Design review of a minibinder against a DinB family protein

The target, a DinB family protein from Fulvitalea axinellae: MPTHFYLHLMKKFLAFFFTLSFLSQANAQEGHSFADEFTPVWQRAKAYTLELAELMPEEKYGYKPTEDIMSFREHLQHLIKNFAALQTYVTGNKQCELSDKTANLDQLDKKQLIALTGQAFDFIDKLANNTSDAEAQAPLAKPFFAKGVDMNKRKIFYLLRDHTTHHRGQLVIYLRMNGIKPPRYRGW

The starting design, a 67-residue minibinder: MVEMSKEEKEELKRLLQKAIDSGSGSESKRLRRLGNRFLRYLATSSDDDDDDDDEVFDALVRYLLFY

In silico complex, binder last:
Amino acid sequence: MPTHFYLHLMKKFLAFFFTLSFLSQANAQEGHSFADEFTPVWQRAKAYTLELAELMPEEKYGYKPTEDIMSFREHLQHLIKNFAALQTYVTGNKQCELSDKTANLDQLDKKQLIALTGQAFDFIDKLANNTSDAEAQAPLAKPFFAKGVDMNKRKIFYLLRDHTTHHRGQLVIYLRMNGIKPPRYRGW
Amino acid sequence: MVEMSKEEKEELKRLLQKAIDSGSGSESKRLRRLGNRFLRYLATSSDDDDDDDDEVFDALVRYLLFY
């Protein structure tokens, strides 16, 4: 048999194996398509929120636009507590590492509160990365706030992101009201 | 281990409802202390303590989603 025939056949085997490897890697990522979609957006939300928190001077963390709304620091505390509470619908457990850290929220300085806020985002990121597509889509018992909606874990993660966006949008205004230029939009 | 009395849990529920009803996002010091203590209490308590805890937890979630 000619040597060109064997070389041609060997090239076809090489191309086939490269194709199989690529398809296998793509299939593995399809099993976590929710996490792969969610976590980059969540990490941008983390970075954006922390950037806003860094820009606000510590002496203005108590700033309220009016007496009857949250202060700048209370928004960050509220996010941490929101994450600690809503994770229950993902894990099935009211206990989590964030709940232990809520005892001293009022006593944290700016640097400590920013660090804890970052840890709270990382906790949700870990939960998302540990949620398979099958788990994300599986039905959940309806929480009281979701009447008339079929609930699953994916929708809990959307609620976490939506609520974070809601508070982050307010913090942009707090910066502007104090003469501080906010970062460019990067929510998506 | 953090303890919370029945009276403290009922007070927290009332303060949460009052905050929701007023439309105010600003927390009183008492509401904040009790809410933070309740989250810590949940983190350190056994699941067997949960009969009234679910009502307080749902009130807290409602408040935390209100704003």

The site is largely helical, with histidines H78, H163, H166 and H167, a hydrophobic patch around L86, F144, F145 and L159, and polar flanks at K64–M70 and K94–D106. The binder meets it with a loop at positions 24–27, its second and third helices, and its C-terminus. All structures and binding effects described here are computed predictions, not measurements.

The first variant carries R40K in the binder's second helix, where arginine rests against target A103. The variant is predicted to grip the target better and becomes the current lead. Lysine keeps that contact and adds one with target D100. Its slimmer, positively charged side chain may fit more easily beside this acidic residue.

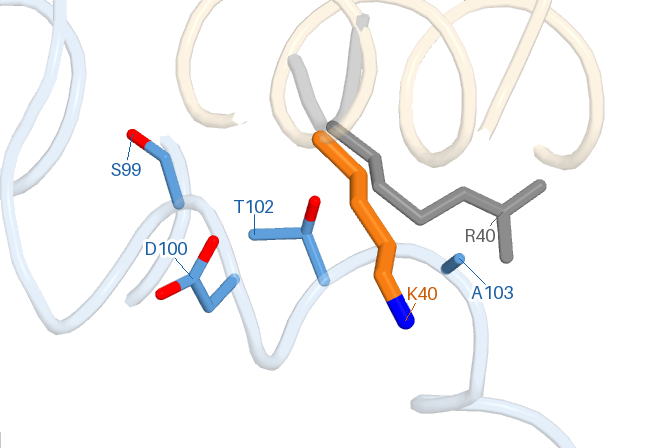
R40K near target D100, T102 and A103, with the old side chain gray, the new one orange and target residues blue. Dashes in these pictures mark polar contacts in a single prediction; the discussion ignores those that don't recur across predictions.

The next variant combines R32K, V61I and R62E. Binder R32, in the second helix, forms salt bridges with target E74 and D106. In the third helix, V61 touches target Y89, F144 and F145, and R62 lies against F144. The predicted association deteriorates. Lysine keeps both bridges, glutamate still touches F144, and isoleucine additionally reaches target A85 and L86, while binder L65 loses L86. The larger residue at 61 may displace its neighbor, but no mutation can be blamed individually.

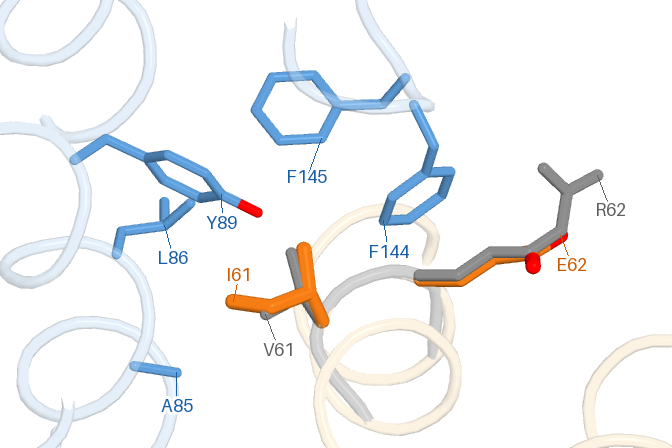
V61I and R62E beside target L86, Y89, F144 and F145.

L64Y changes a third-helix leucine that packs against target H78 and K81 while its backbone hydrogen-bonds to H78 and H163. The computed verdict is strongly destabilizing for binding. Tyrosine retains these contacts and adds target N82, but binder N36 loses its hold on target T102. The ring may be too bulky to fit without shifting the second helix.

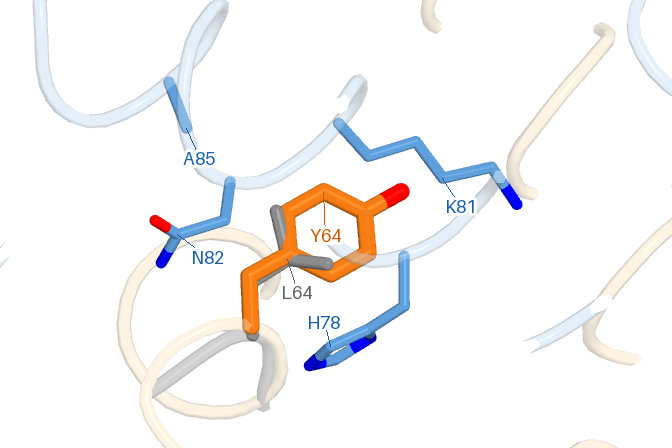
L64Y among target H78, K81 and N82.

Another variant pairs L64S at the same position with A43M and D58Y. Binder A43, in the second helix, touches target S99, and D58, in the third, touches F144. In the model, this combination underperforms the current lead. Methionine moves to target D100 and tyrosine to Y89 and K142. Serine hydrogen-bonds to target N82 but gives up packing on H78 and K81, and binder N36 loses both K81 and T102. Losing leucine's nonpolar surface is a plausible cost, though the three effects cannot be separated.

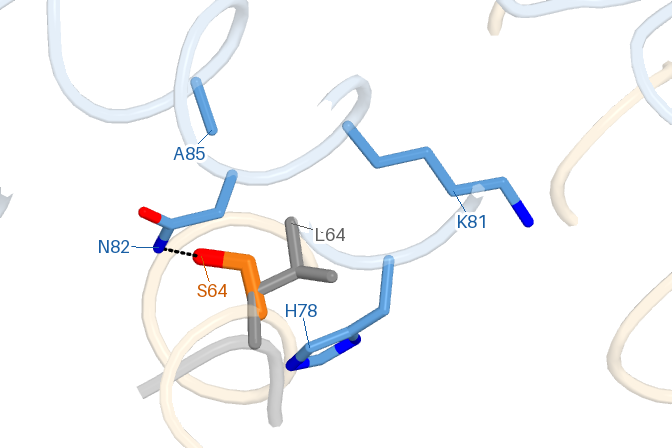
L64S among target H78, K81 and N82.

N36Q is then tested with D58Y. Binder N36, in the second helix, hydrogen-bonds to target K81 and T102, while D58 lies against F144. This binder is expected to grip the target far worse. Glutamine loses those bonds and only grazes T102 and A103, and binder L39 also leaves T102. Tyrosine contacts target F145 and the P143 backbone. Glutamine's extra carbon may misplace the amide, although D58Y could share responsibility.

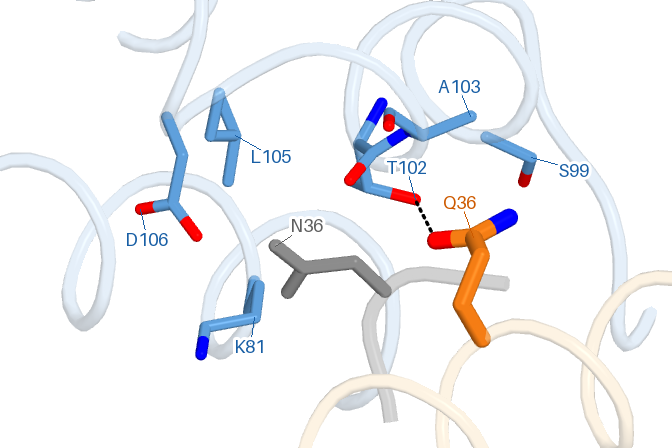
N36Q near target K81, T102 and A103.

D58H and Y63L both alter the third helix, where D58 meets target F144 and Y63 only brushes H78. The modelled association deteriorates sharply. Histidine shifts to target F145, and leucine remains marginal to the interface. Farther away, binder G25 loses its backbone bond to target D68 and N36 loses contacts with T102. This suggests a wider shift in the pose, which the local contacts do not explain.

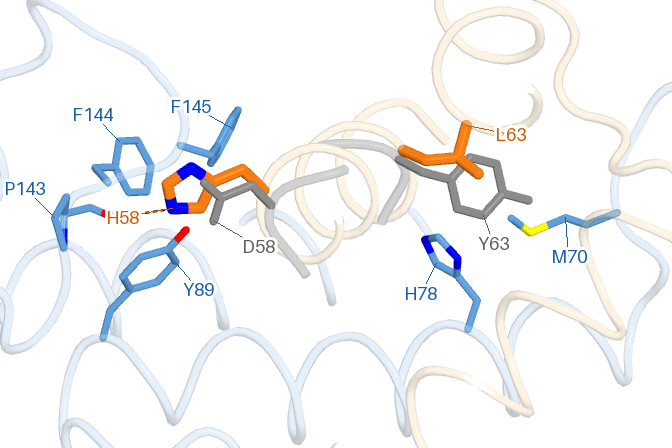
D58H and Y63L with target H78, F144 and F145.

L64T returns to the leucine lying against target H78 and K81. The prediction classes it as destabilizing for binding. Threonine keeps the backbone bonds and H78 packing but misses K81, and binder N36 again loses contacts with T102. Taken with the tyrosine and serine variants, this suggests that the position suits a nonpolar side chain of about leucine's size.

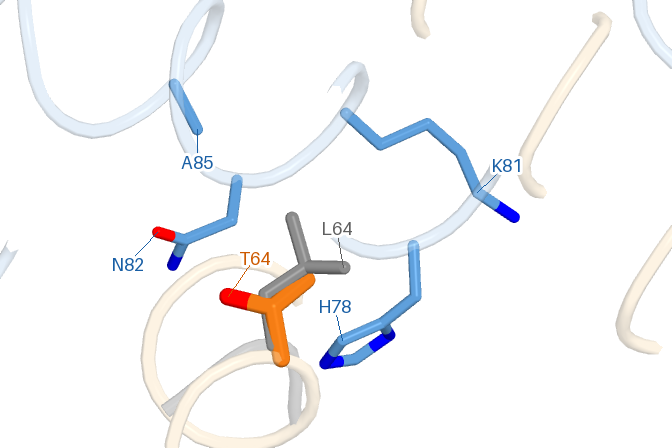
L64T among target H78, K81 and N82.

R62H replaces the third-helix arginine resting on target F144. The variant matches the current lead in predicted binding and is not kept. Histidine preserves the contact, while binder F66 gains target F145 and L65 loses L86. Arginine's length and charge seem dispensable here.

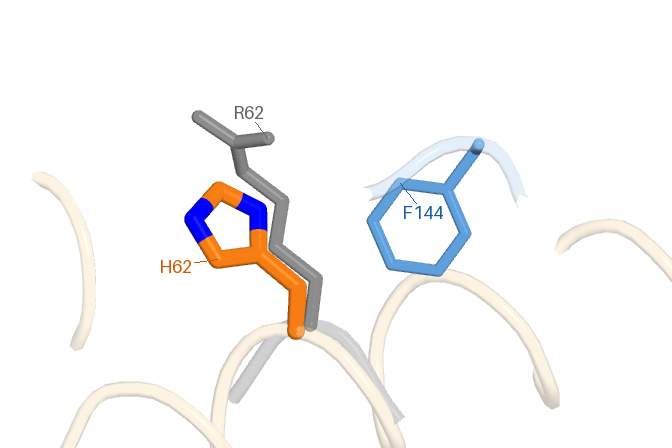
R62H beside target F144.

L65I alters a third-helix residue that sits against target L86, F145 and L159. This binder is predicted to grip the target better and becomes the current lead. Isoleucine holds all three contacts and adds F144. Branching closer to the backbone probably fits this hydrophobic patch more closely without adding bulk.

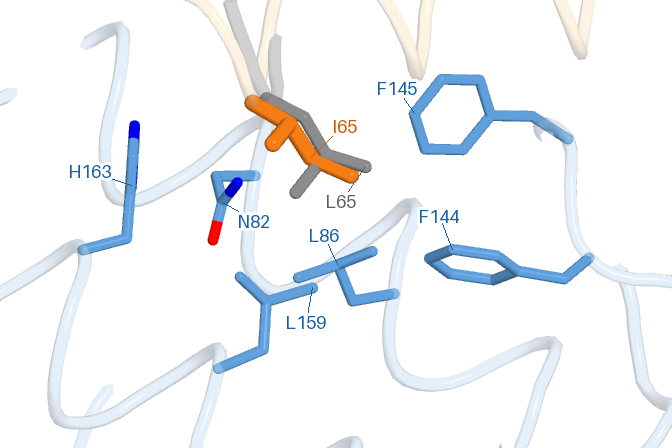
L65I with target L86, F144, F145 and L159.

G25A and Y67F change two separate loop positions. Binder G25 makes a backbone-to-backbone hydrogen bond with target D68, and the terminal Y67 bonds through its backbone to H167. The computed association improves, and both mutations join the lead. Alanine gives up the D68 bond but packs against target I69, while binder S24 bonds to D68. The F67 backbone engages both H166 and H167, so the tyrosine hydroxyl appears unnecessary. Either mutation could account for the gain, which comes even though binder E27 now sits near the like-charged target E74.

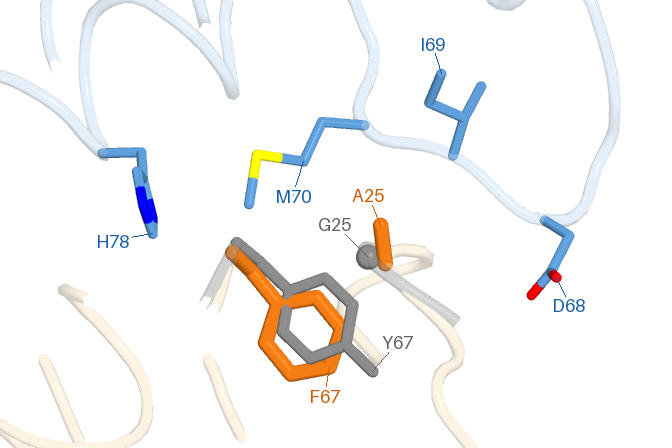
Y67F and G25A with target D68, I69, M70 and H78.

The next variant combines E27P, A43S and L60Y. Besides lying near E74, binder E27 forms a salt bridge with target K81. A43 touches target Q95 and S99, and L60, in the third helix, has no lasting target contact. The predicted effect on binding is stabilizing, and all three mutations are carried forward. Proline gives up the bridge but packs against E74, and binder A25 regains the backbone bond to D68. Serine adds a hydrogen bond to target D100, while tyrosine only skims K81. Removing charge repulsion and stiffening the loop may both help, but this variant isolates neither.

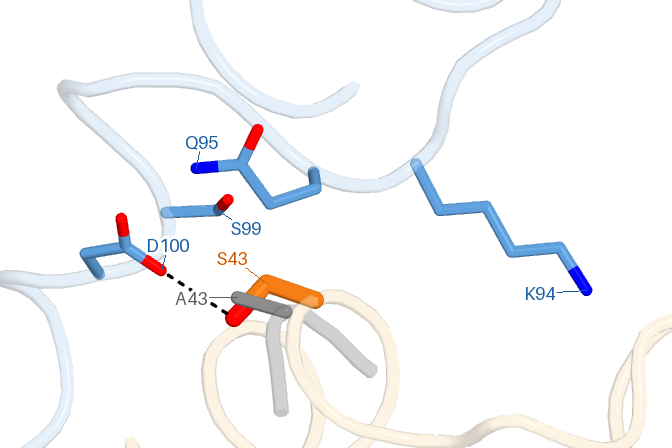
A43S beside target Q95, S99 and D100.

D54I removes a third-helix aspartate that forms salt bridges with target K94 and K142. The variant performs about as well as the current lead in the model and is not adopted. Isoleucine makes no persistent contact, but binder D48 now pairs with K94. The acidic stretch may compensate by offering another partner.

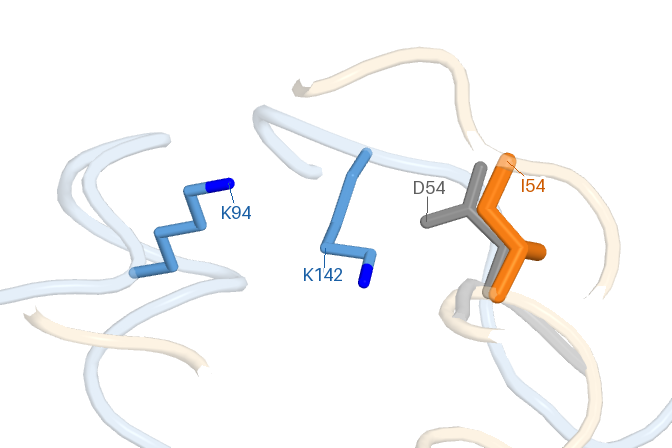
D54I near target K94 and K142.

D48L, made on the unchanged lead, replaces a loop aspartate that only grazes target K94. The predicted grip is about the same, and the lead stays. Leucine finds no regular partner, probably because this position lies at the edge of the site.

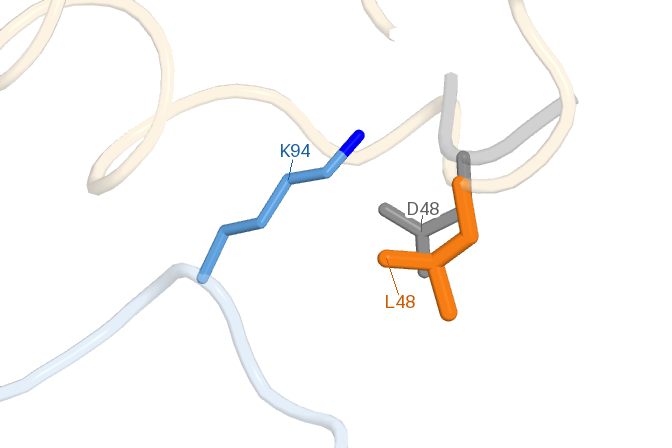
D48L near target K94.

D49E lengthens the neighboring loop residue, which has no consistent target contact. The modelled association holds, and the mutation is not kept. Glutamate preserves the charge and likewise stays clear of the target.

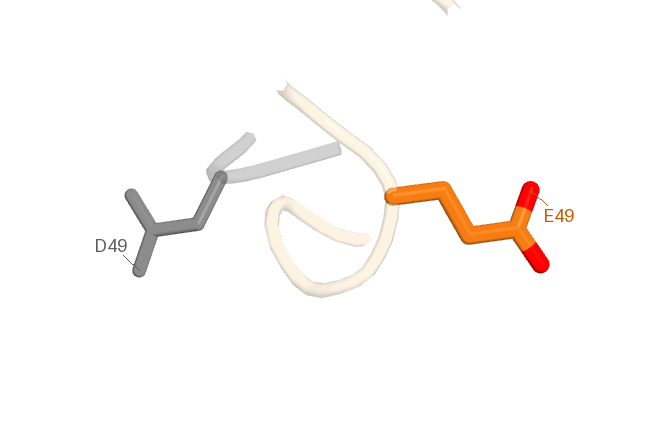
D49E, with the old binder laid onto the new pose and no target residue close enough to draw.

S43A reverts the serine that touches target Q95 and S99 and hydrogen-bonds to D100. The computed effect on binding is neutral, so serine stays. Alanine keeps only Q95, and binder K40 loses a backbone bond to target T102. The serine's hydrogen bond therefore seems to add little, pointing to E27P, L60Y or both as the source of the earlier gain.

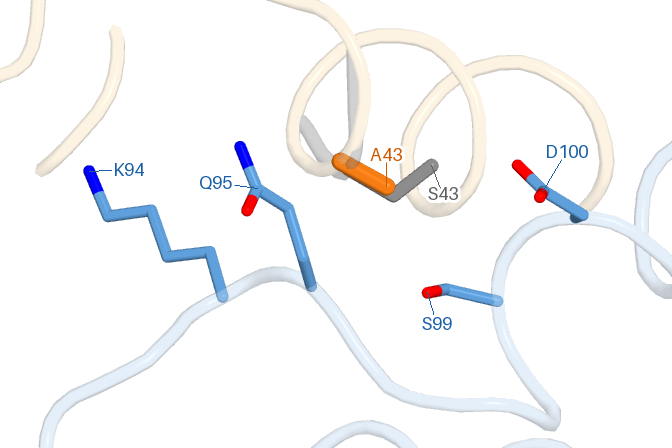
S43A beside target Q95, S99 and D100.

The best design carries G25A, E27P, R40K, A43S, L60Y, L65I and Y67F. It is predicted to bind far better than the start, with a confidently modelled interface.

Its sequence: MVEMSKEEKEELKRLLQKAIDSGSASPSKRLRRLGNRFLKYLSTSSDDDDDDDDEVFDAYVRYLIFF

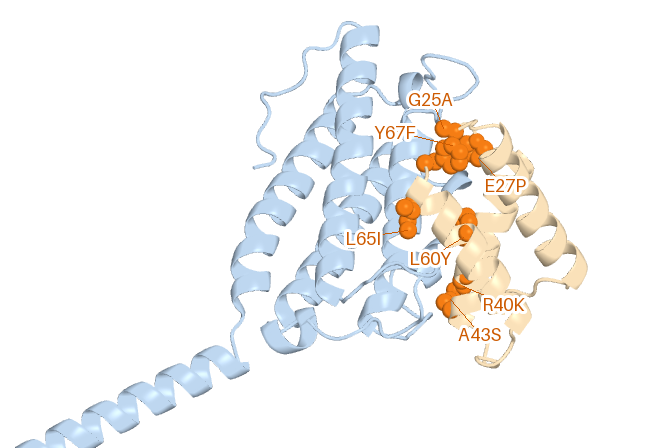
The final complex, with the target pale blue, the binder pale orange and side chains that differ from the start as orange spheres.

The predictions favor medium-sized aliphatic residues in the binder's third helix: isoleucine at 65 against target L86, F144, F145 and L159, and leucine at 64 beside K81 and N82. Binder F57 and V61 extend this nonpolar face, and the backbone at 64 and 67 bonds to the target's histidines. In the second helix, the favored design has lysine at 40 near target D100, asparagine at 36 between K81 and T102, and arginine at 32 bridging E74 and D106. Alanine at 25 and proline at 27 appear to suit the loop facing target D68–E74, though each was tested only in combination.

The predictions argue against bulky aromatic or small polar residues at binder position 64, and against changes that break N36's hydrogen bonding to target T102. Replacing D58 with a ring also calls for caution, since every such variant fares worse, although always alongside other mutations. Binder positions 43, 48, 49, 54 and 62 tolerate the single mutations tried, with no predicted gain.